Designing a minibinder against DifC

The target is DifC, a bacterial regulator of fibril biogenesis. The site considered here combines strands, a short stretch of helix and nearby loops, and offers hydrophobic side chains, charged groups and exposed backbone.

The target sequence is: MRHVIFRVEKERYGLPLSAVREVVVPPERFTRVPRAPLAITGVMNLRGRVVTVVELRQLLSLPEGPTPPGRVVLLDRGRRDLGLLVTDVDGIEAVERVSTAPGKMTPAIRGVARLGGLGVTVLDPEGLDAAVVALFTHSK

The starting binder, 72 residues long, is: MSAEELTRQAFELYRELYSGKGNREQIEETYRILARDYPGFVPPDSLDIDDDDELIEDMLDFLADFIDEQLQ

Predicted complex (target, then binder):
Amino acid sequence: MRHVIFRVEKERYGLPLSAVREVVVPPERFTRVPRAPLAITGVMNLRGRVVTVVELRQLLSLPEGPTPPGRVVLLDRGRRDLGLLVTDVDGIEAVERVSTAPGKMTPAIRGVARLGGLGVTVLDPEGLDAAVVALFTHSK
Amino acid sequence: MSAEELTRQAFELYRELYSGKGNREQIEETYRILARDYPGFVPPDSLDIDDDDELIEDMLDFLADFIDEQLQ
């Protein structure tokens, strides 16, 4: 199936193309959400809609890196306006075989695949949405 | 139509066709918009296909390739 391929630093990730609403450049500044969990970067206005933006690095507990994020990948989750802040988007590729990734599996991770001999972590759209929701319920 | 707007429409049509909600009329309308707004656009031969399922599969491939170009 065709996937949108993007990176956090040098690490490659994929989402099914059918799960992506659009890809945009982030604003110079996000509107902060007071007392929000660390992974919530803030909100942005996209053509009159308020989009909640989550930094994928923080959501997946990845190490910090020097490369500033340069793209927002908007998920198509019905009425929820959710965007993933990532380093860059590389394009669209066919991803055929997704295997389990021992020691990496969370509900947000569907598995791993290989593209041109390099690894890609394939994300699960429903698991990502649930992980974001869990950020708010955990902090109650 | 700007390249940004056309790309948003390509994402939307891809999702609709992939989920089984799209149809031949939407494909033909997208083709007309592309031909109007991108003078160098060469239509795919797939529009001569009589089988709707085969046409949808070809359009899915075309839309994915178009989106890939816009993301570069």

All structures here are computer models, and every effect on binding is predicted from them rather than measured.

In the binder's first helix, F11 lies against target L17, V20, R21 and E22, flanked by binder R8, Y14, R15 and Y18. In its third helix, D61 and D65 form salt bridges with target R2, while binder I67, D68 and L71 gather around target I92. Each design is made from, and compared with, the best so far, called the parent. Mutated positions always belong to the binder.

Design 1 changes R to F at position 8, R to I at position 15 and D to E at position 65. It comes out far behind in the prediction and has no reliable placement on the target. In the parent, R15 hydrogen bonds to the backbone of target V20 and R21 and forms a salt bridge with target D76. Isoleucine can do neither, a plausible cost, though the other mutations may contribute.

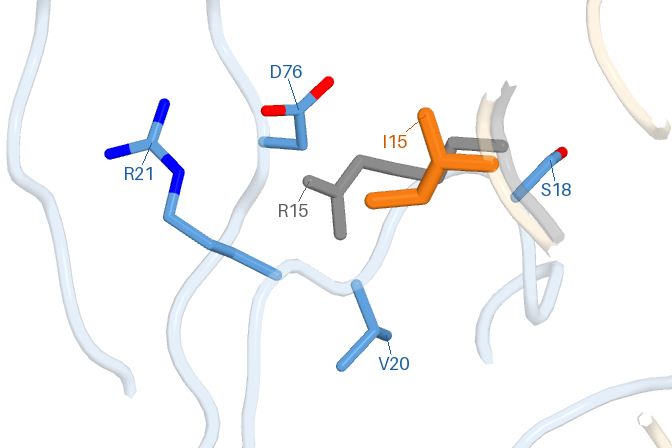
R to I at position 15, overlaid on the parent's pose by target S18, V20, R21 and D76, with the old side chain gray, the new one orange and target residues blue. The close-ups each come from a single predicted structure, whose polar contacts are dashed; the text goes by what most predictions agree on, which may be fewer bonds.

Design 2, L to K at position 71, is predicted to bind much more weakly. The leucine rests on target V23, G91 and I92, and with lysine no dependable binding arrangement emerges. This nonpolar patch probably cannot repay the cost of stripping water from a charge.

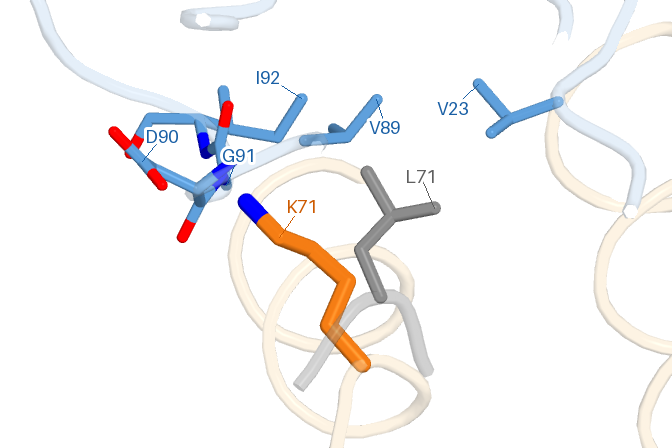
L to K at position 71, overlaid on the parent's pose near target V23, G91 and I92.

Design 3 combines F to V at position 11, Y to W at position 18 and L to F at position 71, and is expected to be a far weaker binder. Its placement is uncertain. All three remain hydrophobic, so shape may be the difficulty: valine covers less of target L17 and V20, while the other replacements need more room.

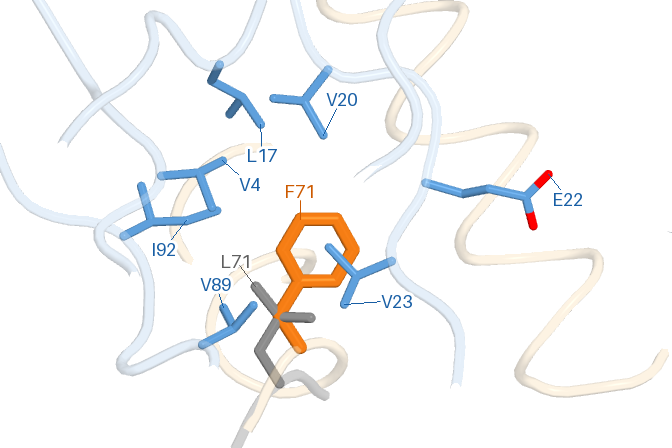
L to F at position 71, with target L17, V23, V89 and I92.

Design 4, Y to K at position 18, is predicted to bind more tightly. The tyrosine touches target M1 and S18, whereas lysine keeps only S18. A flexible, charged side chain may suit this edge of the site, but the contacts do not explain the gain. This design becomes the parent, and K18 is carried forward.

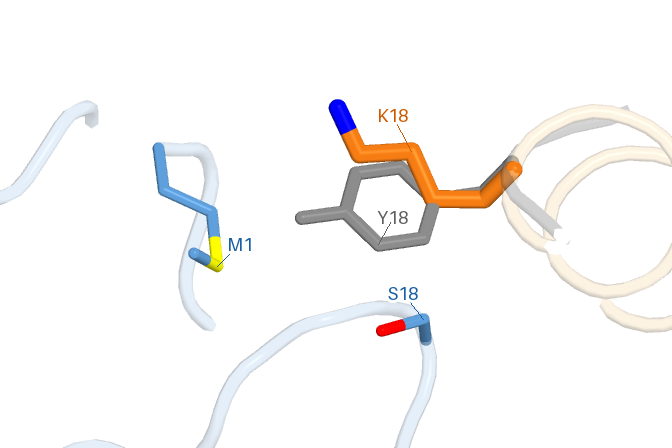
Y to K at position 18, with target M1 and S18.

In design 5, E to R at position 12 is predicted to be tolerated, leaving binding about the same. Neither side chain at this first-helix position makes lasting contact with the target, which may be why reversing the charge matters little. The parent keeps E12.

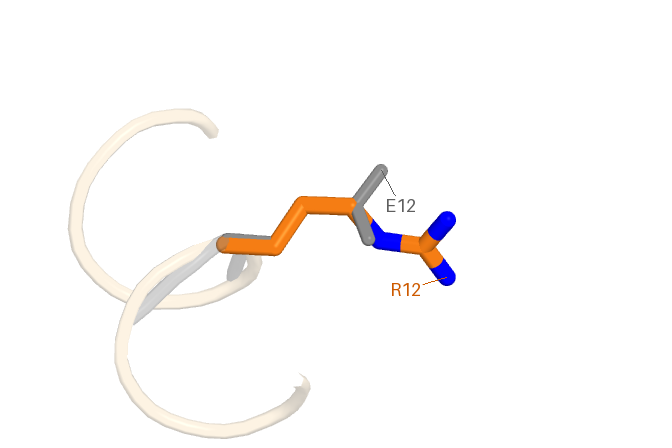
E to R at position 12, with no target residue close enough to draw.

Design 6 changes F to L at position 11, R to E at position 15 and D to R at position 68. The set is predicted to be severely damaging, and the binder cannot be placed with confidence. Glutamate would face target D76 with a like charge where arginine pairs with it. The aromatic ring at 11 and the aspartate that bonds to the backbone of target I92 also go, so no single cause stands out.

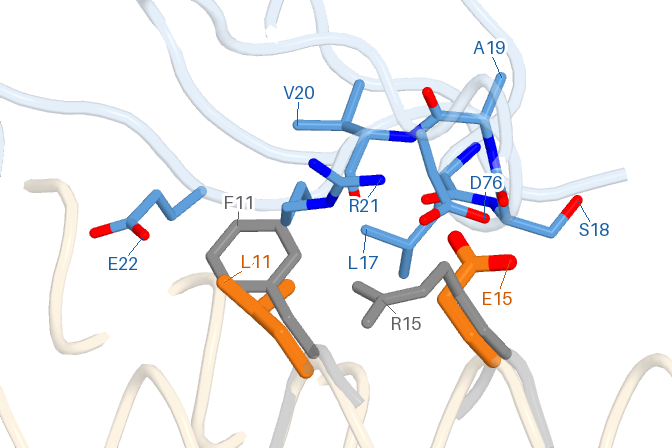
F to L at position 11 and R to E at position 15, overlaid on the parent's pose by target L17, V20, R21 and D76.

Design 7, L to F at position 13, comes out behind in the prediction. Neither residue steadily touches the target, so the contacts offer no explanation. An indirect effect on how the first helix sits within the binder is possible.

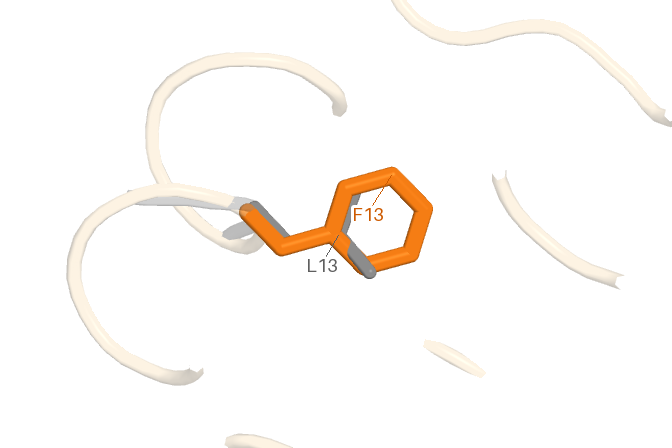
L to F at position 13, with no target residue near enough to show.

Design 8 brings together R to F at position 8, Y to L at position 14 and D to P at position 68, and is predicted to bind far more weakly. No convincing complex emerges. In the parent, R8 lies against target E22 and R47, and binder Y14 against target L17 and S18. Both fits could suffer, and proline, lacking a backbone amide hydrogen, may also distort the third helix.

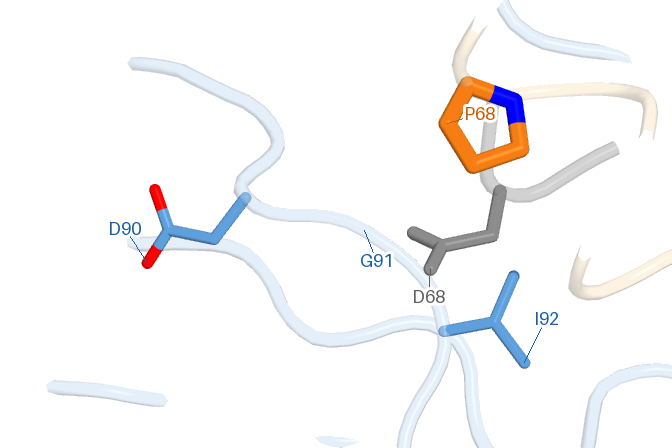
D to P at position 68, overlaid on the parent's pose by target D90, G91 and I92.

In design 9, L to E at position 71 is predicted to weaken binding greatly. As with lysine, the binder finds no settled position. Since opposite charges fare alike, the likely problem is the loss of a hydrophobic partner for target V23 and I92, whatever the sign of the charge.

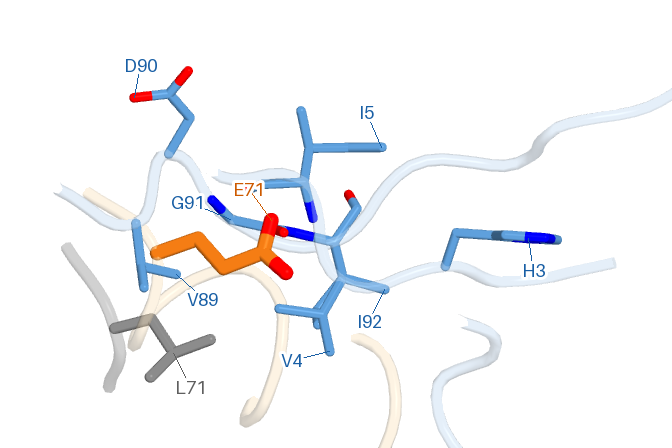
L to E at position 71, overlaid on the parent's pose near target V89, D90, G91 and I92.

Design 10 changes F to M at position 11, R to L at position 15 and A to S at position 64, and comes out far behind in the prediction. Its binding arrangement is unresolved. Methionine trades a flat ring for a flexible chain, leucine cannot make arginine's polar bonds, and serine adds a hydroxyl where alanine meets target R2. Their separate costs are unknown.

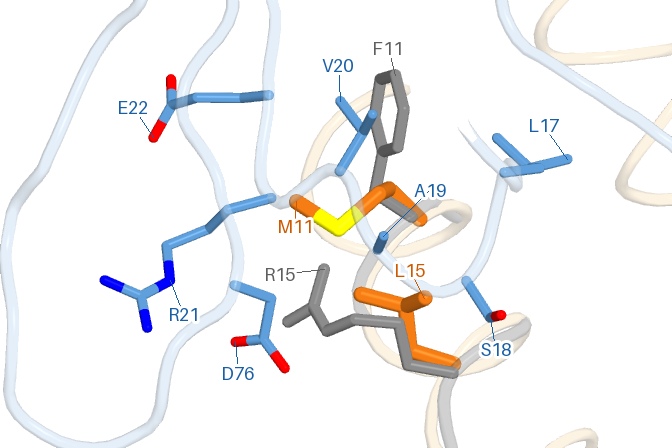
R to L at position 15 and F to M at position 11, overlaid on the parent's pose by target L17, V20, R21 and D76.

Design 11, D to R at position 68, is expected to be a weaker binder. Arginine still touches target I92 but loses the hydrogen bond to its backbone, and binder Q72 loses its bond to the backbone of target D90. Aspartate can accept a hydrogen bond from a backbone amide, whereas arginine's side chain is a donor, which probably explains the difference.

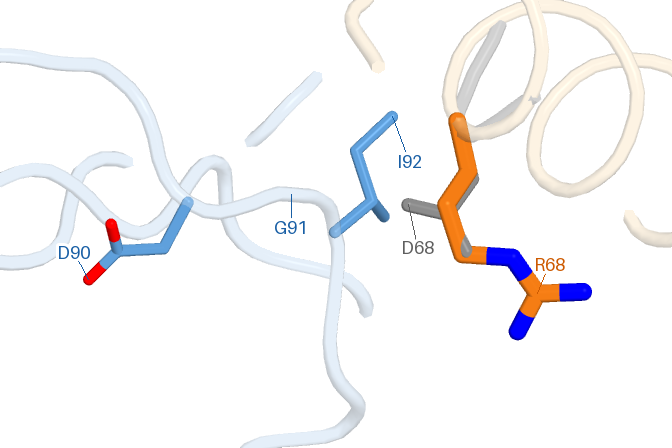
D to R at position 68, with target D90, G91 and I92.

Design 12 combines Y to G at position 14, D to S at position 61 and I to R at position 67. Together they are predicted to be very damaging, leaving no trustworthy placement. Glycine removes the ring lying on target L17 and S18, serine cannot form the salt bridge to target R2, and arginine would bring charge against target L17 and I92. Any of these could matter.

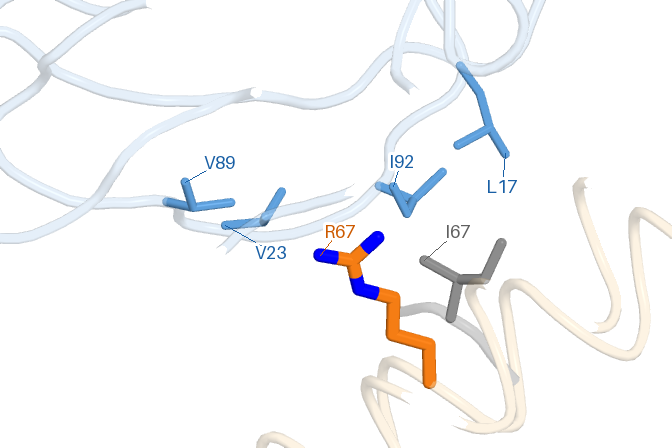
I to R at position 67, overlaid on the parent's pose by target L17, V23, V89 and I92.

Design 13, with R to I at position 8, F to Y at position 11 and R to F at position 15, is predicted to bind much more weakly. Where it would sit is unclear. Removing binder R8 might ease repulsion from target R47, but any such benefit seems outweighed, perhaps by the added hydroxyl at 11 or the missing polar bonds at 15.

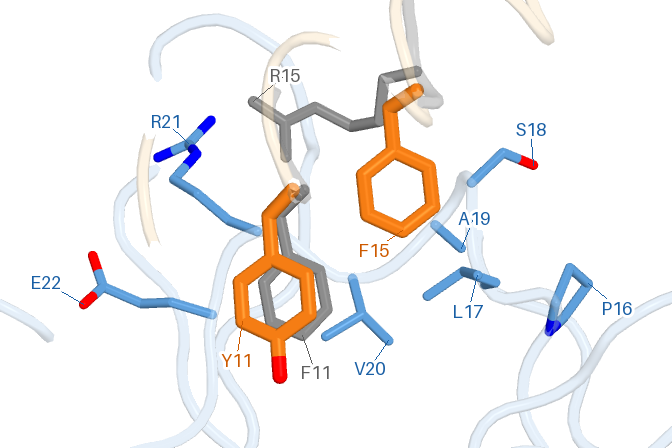
R to F at position 15 and F to Y at position 11, overlaid on the parent's pose by target L17, S18, V20 and R21.

Design 14 changes A to Q at position 3, L to F at position 13 and D to F at position 58, and comes out ahead in the prediction. None of these positions, in the first and third helices, steadily contacts the target before or after, so the effect is presumably indirect. F13 alone is unfavorable in design 7, suggesting that its companions outweigh or alter its effect, but neither can be credited individually. All three mutations pass into the new parent.

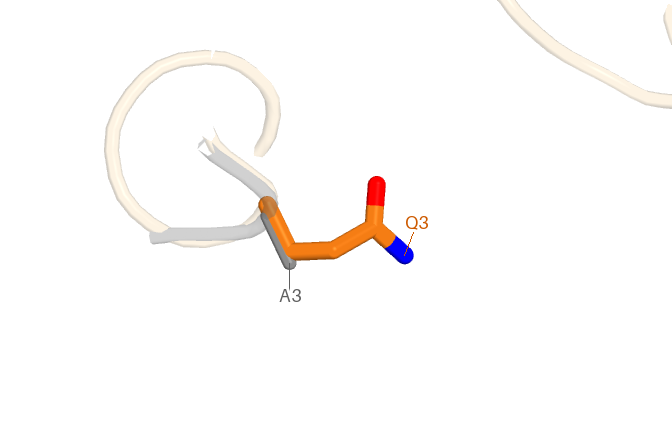
A to Q at position 3, with no target residue close enough to draw.

In design 15, D to Y at position 68 is predicted to weaken binding sharply. Tyrosine lies against target G91 and I92 and hydrogen bonds to the backbone of target D90 instead of I92. Meanwhile binder D61 loses its salt bridge with target R2, and binder L71 loses touch with target G91. The bulky ring appears to win local contacts at the expense of others along the helix.

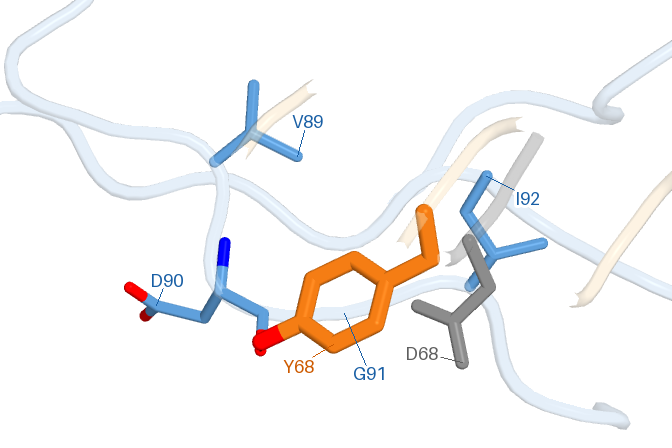
D to Y at position 68, with target V89, D90, G91 and I92.

Design 16 changes R to M at position 8, A to L at position 64 and L to V at position 71, and is expected to be a much weaker binder. It is modelled on a different surface, with M8 by target P102, K104 and M105, L64 by target V112, R114 and G119, and V71 by target S99. Added bulk beside target R2 and a shorter reach toward target V23 may spoil the original fit.

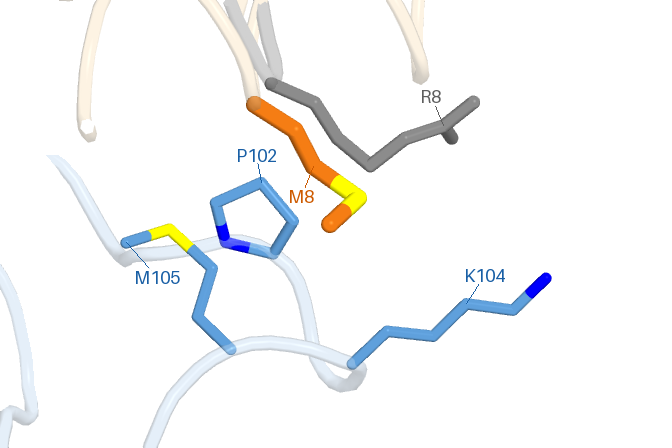
R to M at position 8, with the parent overlaid on the new pose by target P102, K104 and M105.

Design 17, R to P at position 15, comes out far behind in the prediction. Proline keeps none of arginine's contacts with target S18, V20, R21 and D76. The binder shifts, and its K18 leaves target S18. Lost polar bonds and a disturbed first helix are both plausible causes, and proline cannot distinguish them.

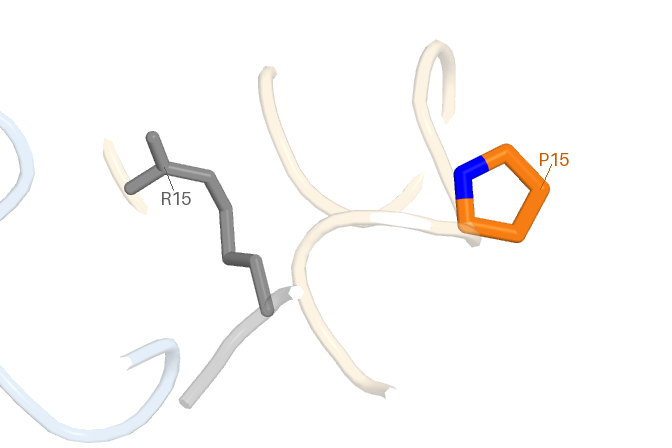
R to P at position 15, with the parent overlaid on the new pose and no target residue near enough to show.

The best overall is design 14, predicted to bind far more tightly than the start. It carries A to Q at position 3, L to F at position 13, Y to K at position 18 and D to F at position 58.

Its sequence is: MSQEELTRQAFEFYRELKSGKGNREQIEETYRILARDYPGFVPPDSLDIDDDDELIEFMLDFLADFIDEQLQ

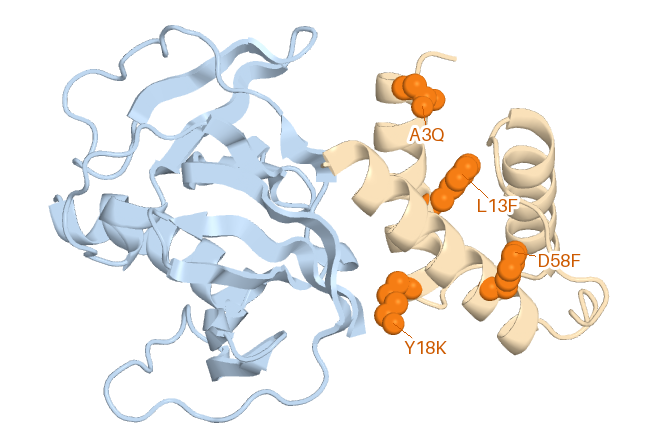
The whole final complex, with the target pale blue, the binder pale orange and side chains that differ from the start as orange spheres.

The predictions favor a binder that covers target L17, V20, V23 and I92 with well-fitted hydrophobic side chains and adds polar bonds around them. Single mutations give the clearest support for leucine at binder position 71, a small hydrogen bond acceptor, aspartate, at 68, and arginine at 15 to reach the target's backbone and D76. The favored interface also keeps aromatic F11 and Y14, hydrophobic I67, small A64, R8, and acidic D61 and D65 facing target R2, although these are only changed in combinations.

At the margin the predictions prefer lysine to tyrosine at 18, and away from the interface they favor Q3, F13 and F58 as a set. They disfavor either charge at 71, arginine or tyrosine at 68, and proline at 15, along with every tested attempt to replace several contact residues at once.